# Side chains at a glutaredoxin-minibinder interface

The target is a bacterial glutaredoxin, a small protein that catalyzes thiol-disulfide exchange. Its modelled site comprises a helical face and nearby loops.

Target sequence: MGTQKSKQENNIKIDIYTTSSCPYCDRAKMLLKNKKAPFNELNAEDVDIRGEMVQRSGGKKSVPQIFINDEHIGGCDDLYALDREGKLDQKLGLN

Starting minibinder, 83 residues: SNELEEFIKELRREFKNDPKFLRQLEMYVKDPELYEFLRDVLEMMQRMSIKELEEMAEYWAKSPKFFANLFKAYAKRKKKLLQ

Folding the sequences together gives this model.
């Protein structure tokens, strides 16, 4: 736990499930980019990746779906809500 | 402000022969929430240096190229305004 904290800013795992034509995916990615938070983009046009998204999210079928350190954050609106509440930076290890 | 509408007009002229880009642009223009998002992006770009705009264009080139094209187009606009 303690040793992982010094690496959280460098080793925070962010997964975002997207499709190629997804304006709200782009909006979510812009917030993460502005926070300088690198992320793994997972292409939910692939049927296996979409199945993974649905399983990990407890049944959500729409993109985007965002996971931070394997915690399901939700979609674009949920990510922005965390930021408005002042909670996103903490989850990203930025403060 | 009319600056977003001016930039959209410039984009339509620059990409008049790129129907994929134009269809994507219309997705943002027709949806009020996405239009406001474009306004936020324009305001961000106004504060960015040419180097930062070019770096963002490269960063977004790994995704659908819509935003890569926006950052590149805005970098060209800033270069013209400076000389």
């Amino acid at each position: 736990m303690g040793t992982q904290k010094s690496k959280q800013e460098n080793n925070i795992k962010i997964d975002i499930y997207t499709t190629s034509s997804c304006p709200y995916c782009d909006r979510a990615k812009m917030l993460l980019k502005n926070k300088k938070a690198p992320f793994n983009e997972l292409n939910a046009e692939d049927v296996d990746i979409r199945g993974e998204m649905v399983q990990r999210s407890g049944g959500k079928k729409s993109v985007p779906q965002i996971f931070i350190n394997d915690e399901h954050i939700g979609g674009c609106d949920d990510l922005y809500a965390l930021d408005r509440e002042g909670k996103l930076d903490q989850k990203l290890g930025l403060n | 402000s009319n600056e977003l509408e001016e930039f959209i007009k410039e984009l339509r002229r620059e990409f008049k022969n790129d129907p994929k880009f134009l269809r994507q642009l219309e997705m943002y223009v027709k949806d009020p929430e996405l239009y406001e998002f474009l306004r936020d992006v324009l305001e961000m770009m106004q504060r960015m240096s040419i180097k930062e705009l070019e770096e963002m264009a490269e960063y977004w080139a790994k995704s659908p190229k819509f935003f890569a094209n926006l950052f590149k187009a805005y970098a060209k606009r800033k270069k013209k305004l400076l000389q």

On the target, P23, Y24 and M30 offer nonpolar surface among the charged D26, R27, K29 and K33. All structures and outcomes here are computed, with changes judged by how a model scores the predicted interface and never by experiment. Each variant makes one change to the binder and is compared with its parent, the best design so far.

## Helix 3 and the target's helical face

Binder L34 rests against target P23 and Y24. What does L34->Y do?

Prediction: The variant is inferior by the score, and L34 stays. No reliable pose emerges, so it is only a guess that the bulkier ring crowds a space that suits leucine.

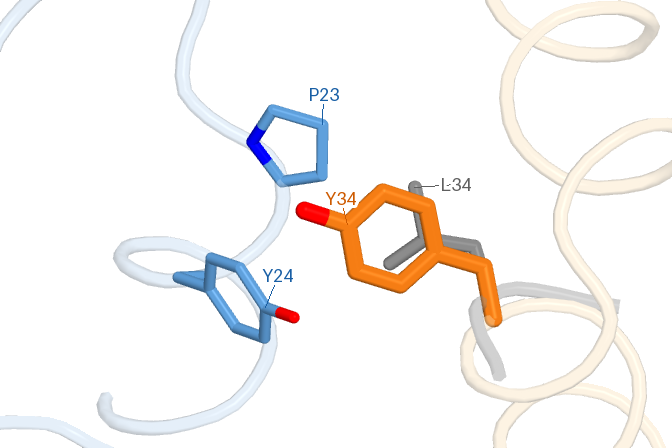
L34->Y beside target P23 and Y24, with the old side chain gray, the new one orange and target residues blue. Throughout, dashed lines are the polar contacts of just the one model drawn; only those that persist from model to model count as bonds in the text.

Binder F37 lies against target R27 and M30. How does F37->Q fare?

Prediction: The predicted effect is negative. The binder cannot be placed with confidence, but a polar amide is plausibly a poor substitute for a ring covering methionine and arginine's carbon chain.

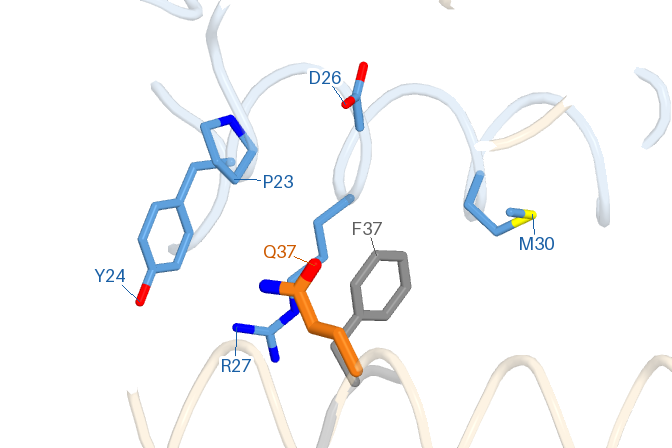
F37->Q, laid onto the earlier pose, with target P23, Y24, D26, R27 and M30.

What if F37->N puts a shorter amide in place of the ring touching target R27 and M30?

Prediction: This is predicted to be damaging, and F37 stays. The pose is again uncertain; asparagine offers even less nonpolar surface, which may be the problem.

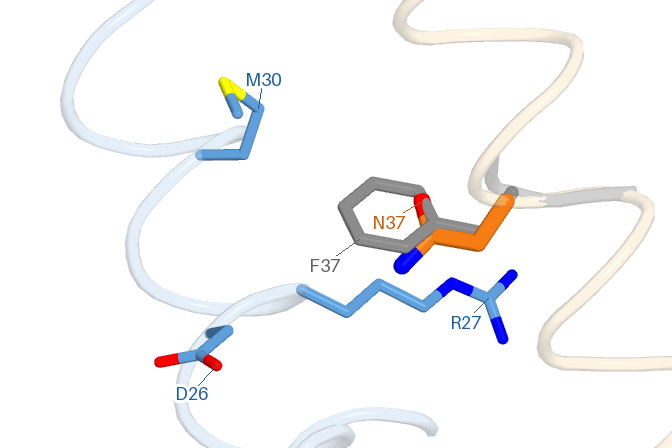
F37->N, laid onto the earlier pose, with target D26, R27 and M30.

## The flanking helices, 4 and 2

In helix 4, binder Y59 leans on target K33. What follows from Y59->D?

Prediction: The variant is far superior by the score and becomes the best design so far. D59 forms a salt bridge with target K33, suggesting that this lysine is better met by an opposite charge than by a ring.

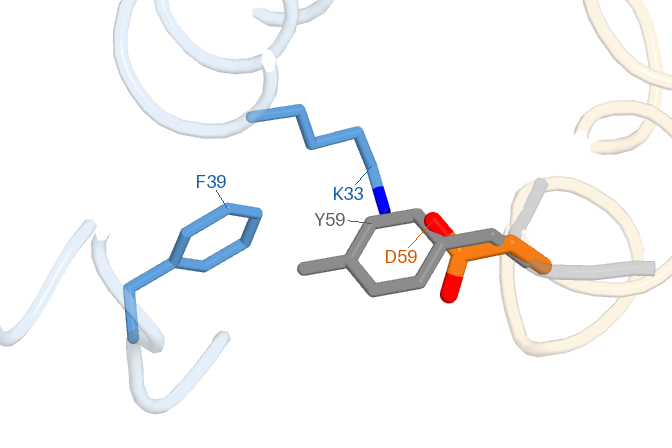
Y59->D with target K33 and F39.

Binder Y28, in helix 2, touches target P23 and hydrogen-bonds to target D26. How does Y28->L compare?

Prediction: Its predicted effect is negative, so Y28 remains. Leucine still meets the proline but has no hydroxyl for the aspartate, and the lost hydrogen bond is a likely cost.

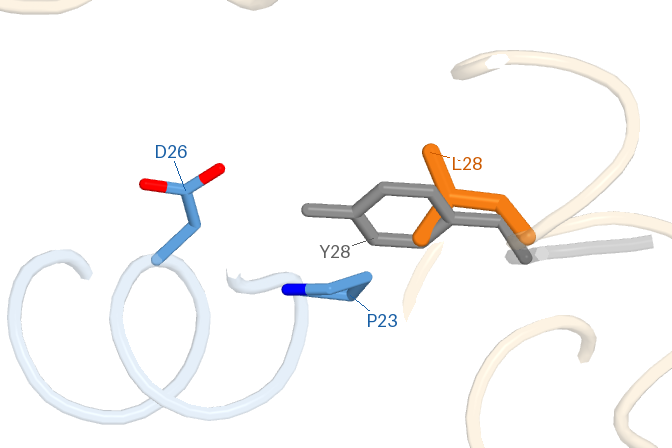
Y28->L with target P23 and D26.

Neighboring binder M27 also sits against target P23. What happens with M27->N?

Prediction: The change is predicted to be damaging and is dropped. Asparagine makes no lasting target contact, probably being too short and polar to cover the proline ring.

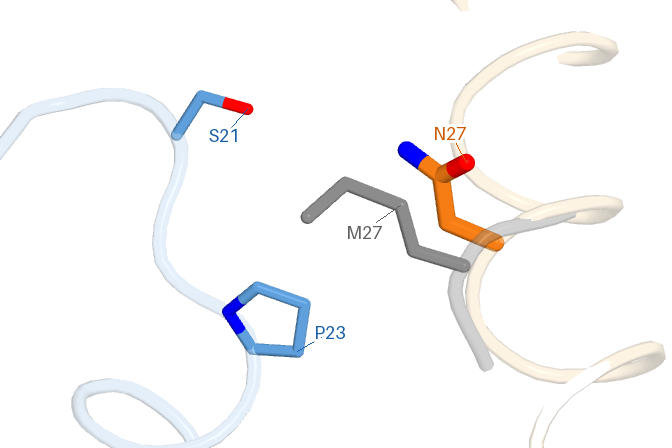
M27->N with target S21 and P23.

Binder Q24, also in helix 2, hydrogen-bonds to the backbone of target S20. What does Q24->K bring?

Prediction: Lysine is predicted to be advantageous and is carried forward. It keeps that bond, contacts target S21 and forms a salt bridge with target D26. These contacts accompany the gain but need not be its cause.

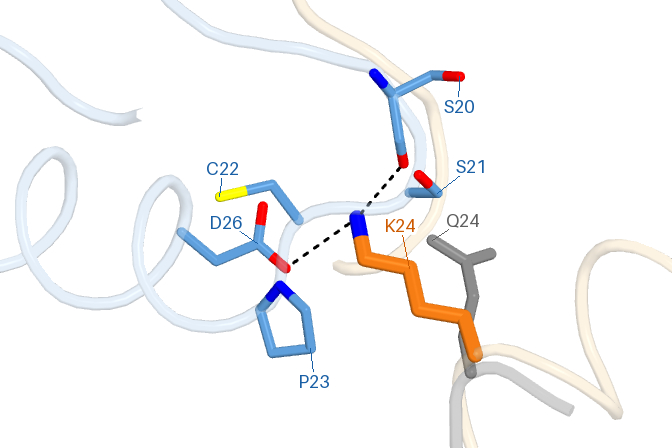
Q24->K with target S20, S21, C22, P23 and D26.

## Around target D26 and M30

Binder P64, in a loop, touches target S20. What is the effect of P64->S?

Prediction: The predicted effect is positive, and S64 is kept. Serine hydrogen-bonds to target D26. Binder D31 now meets target Y24, and the backbone of binder S63 bonds to target K29, while binder W60, S63 and F71 lose contacts with target D26, E41 and M30, respectively. Both the new bond and a more flexible loop may contribute.

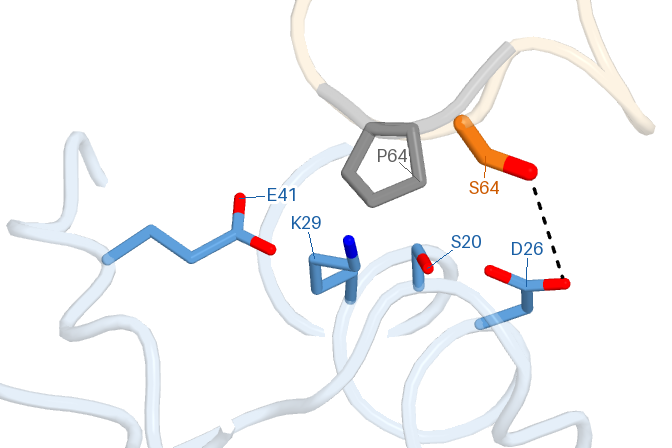
P64->S with target S20, D26, K29 and E41.

Binder K24 now touches target S20, S21 and P23 and pairs with target D26. Does K24->N matter?

Prediction: The score is about level, and K24 stays. Asparagine only grazes target S21, while binder S63 regains its hydrogen bond to target E41. That may compensate, or lysine's contacts may contribute little.

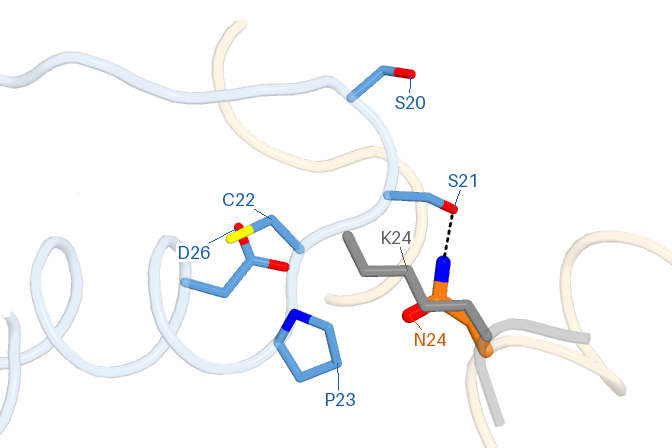
K24->N with target S20, S21, C22, P23 and D26.

In helix 5, binder F67 contacts target D26 and M30. How does F67->M fare?

Prediction: Superior by the score, this becomes the best design so far. M67 retains only the contact with target D26. Elsewhere, binder E33 settles against target R27, binder W60 returns to target D26, and binder S63 adds a hydrogen bond to target K29. Flexible methionine may let the surrounding surfaces fit more closely.

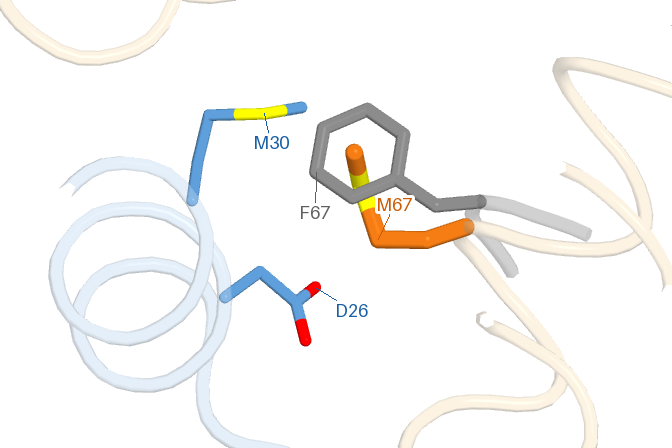
F67->M with target D26 and M30.

Binder M44, in helix 3, meets target M30. What comes of M44->Q?

Prediction: The change is predicted to be tolerated, without gain, and is not kept. Glutamine hydrogen-bonds to target N34 instead, while binder E33 loses its contacts with target Y24 and R27, including a salt bridge. Gains and losses may cancel.

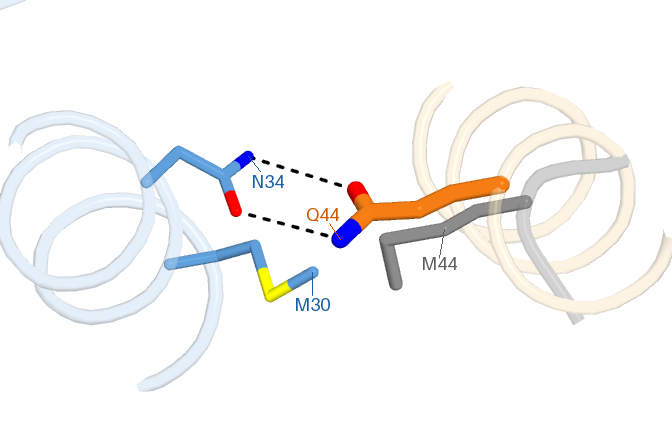
M44->Q with target M30 and N34.

Binder K24 reaches target S20, S21, P23 and D26. What does K24->R do?

Prediction: Arginine is inferior by the score, so lysine stays. R24 makes the same contacts, salt bridge included, and binder E33 loses its packing against target R27. So small a difference does not clearly explain the result.

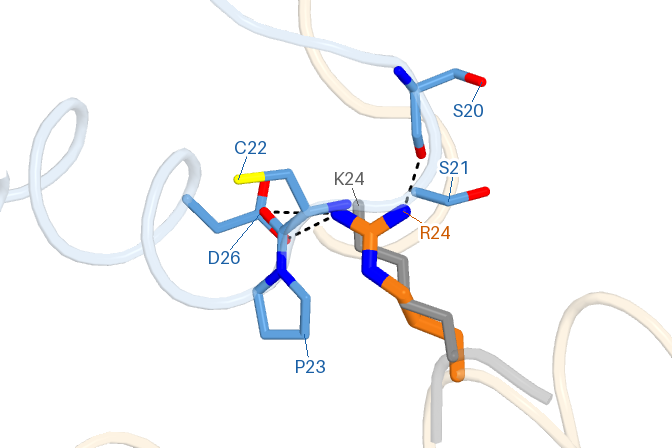
K24->R with target S20, S21, C22, P23 and D26.

Binder F37 now spans target D26, R27 and M30. What if F37->E places a negative charge there?

Prediction: The predicted effect is strongly negative. Glutamate forms a salt bridge with target R27 but leaves target D26 and M30. Binder Y28 and S63 lose hydrogen bonds to target D26 and K29, respectively, and binder D31 parts from target Y24. A charge pair apparently cannot replace the ring's broad packing.

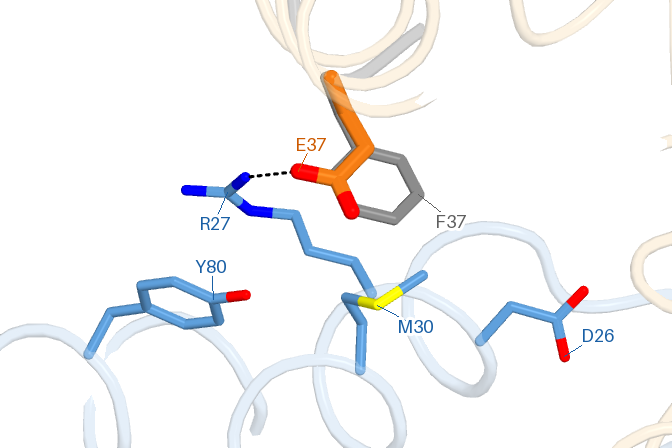
F37->E with target D26, R27, M30 and Y80.

With that ring still across target D26, R27 and M30, how does F37->Q fare in this newer background?

Prediction: It is again predicted to be damaging, and F37 stays. Glutamine touches only target R27. Binder M44 and W60 lose packing against target M30 and D26, respectively, and binder S63 loses a bond to target K29. The ring seems to support the interface around it.

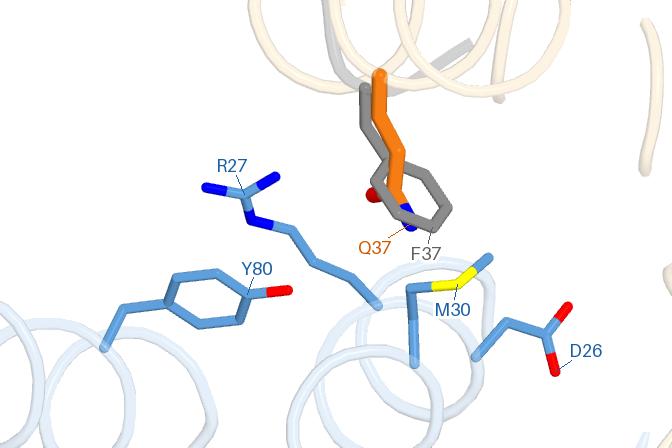
F37->Q with target D26, R27, M30 and Y80.

## Across the wider interface

Binder K65, early in helix 5, has no consistent target contact. What happens with K65->P?

Prediction: The predicted effect is neutral, and K65 remains. Proline makes no stable contact either, and probably fits because a helix's first turn accommodates its rigid backbone.

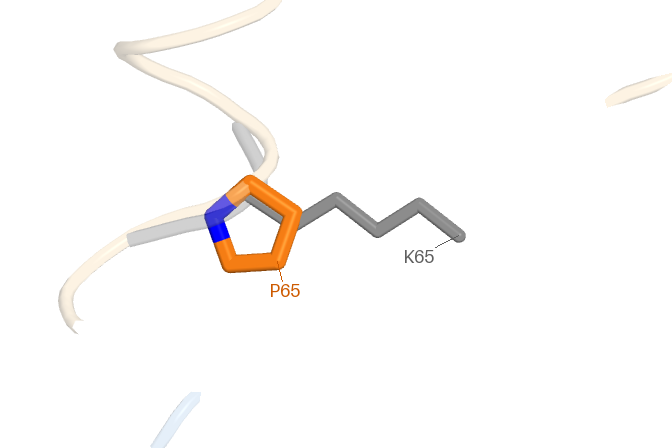
K65->P, with no target residue near enough to draw.

Binder S63, ending helix 4, hydrogen-bonds to target K29 and E41. How does S63->R compare?

Prediction: Arginine is predicted to be tolerated but is not adopted. It preserves the backbone bond to target K29, forms a salt bridge with target E41, and both touches target F39 and bonds to its backbone. Losing serine's side-chain bonds, and binder W60's contact with target D26, may offset this.

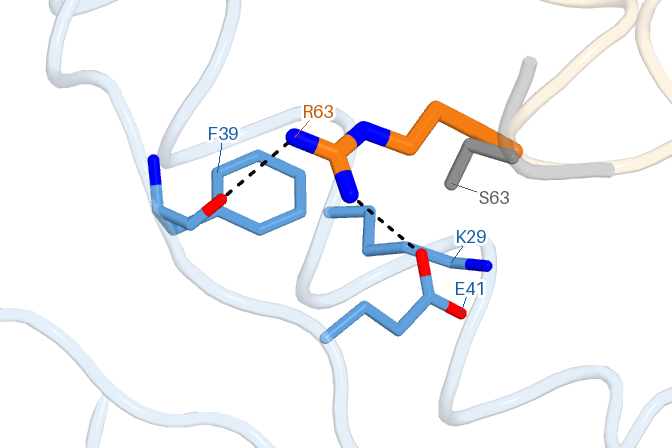
S63->R with target K29, F39 and E41.

Binder K24 pairs with target D26 and contacts target S20, S21 and P23. What does the charge reversal K24->D do?

Prediction: The score hardly moves, and K24 is retained. Aspartate trades those contacts for a hydrogen bond to target S21, which suggests that the salt bridge is dispensable.

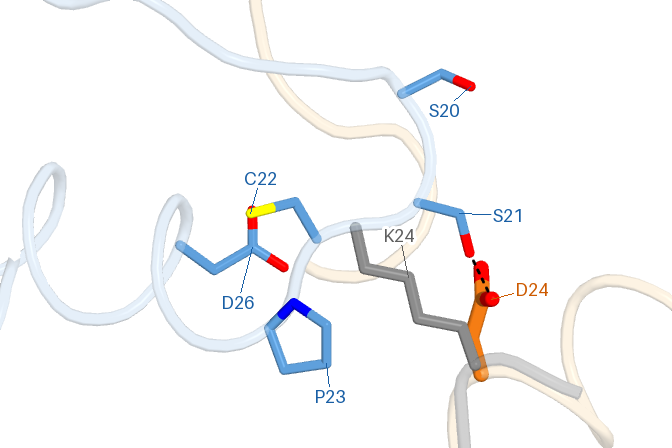
K24->D with target S20, S21, C22, P23 and D26.

Binder E33, in helix 3, touches target Y24, forms a salt bridge with target R27 and lies near negatively charged target D77. What follows from E33->P?

Prediction: The variant is about equal by the score, so E33 stays. Proline merely brushes target Y24. Relief from repulsion by target D77 may balance the lost contacts.

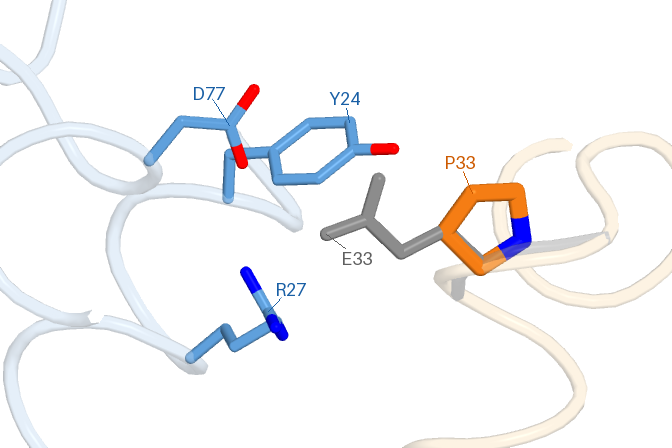
E33->P with target Y24, R27 and D77.

Binder F71, in helix 5, rests on target M30. What is the effect of F71->L?

Prediction: Leucine is predicted to be tolerated, with no advantage, and F71 stays. The smaller side chain has no persistent target contact, so this ring probably adds little to the interface.

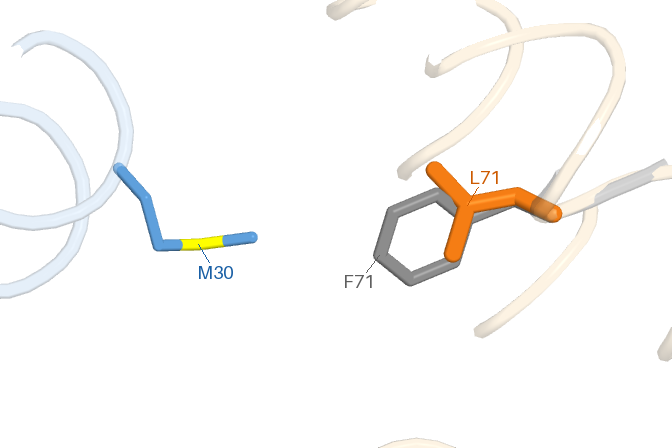
F71->L with target M30.

## What this target wants from a binder

The best design overall carries Y59->D, Q24->K, P64->S and F67->M. It is far superior to the start by the score, and its interface is predicted with confidence.

Final sequence: SNELEEFIKELRREFKNDPKFLRKLEMYVKDPELYEFLRDVLEMMQRMSIKELEEMAEDWAKSSKFMANLFKAYAKRKKKLLQ

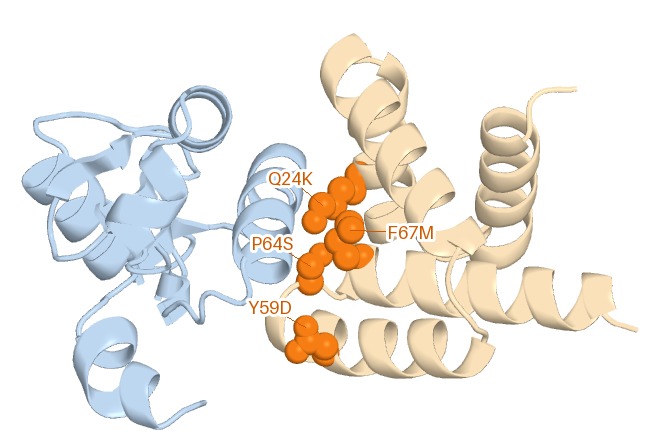
The final complex, with the target pale blue, the binder pale orange and side chains that differ from the start as orange spheres.

The predictions favor a nonpolar center: binder F37 across target R27 and M30, binder L34 against target P23 and Y24, and binder M27 on target P23. Around it they favor matched polar partners, above all binder D59 opposite target K33, along with the hydroxyls of binder Y28 and S64 for target D26. At binder position 67, flexible methionine is preferred to phenylalanine.

Binder positions 33, 44, 63, 65 and 71 each accept the one alternative tried. Position 24 follows no simple charge rule: lysine is favored over glutamine and arginine, yet asparagine and aspartate roughly match it.

In the binder, the predictions argue against tyrosine at 34, asparagine at 27, leucine at 28 and, most consistently, an amide or acid at 37, even when the acid gains a salt bridge.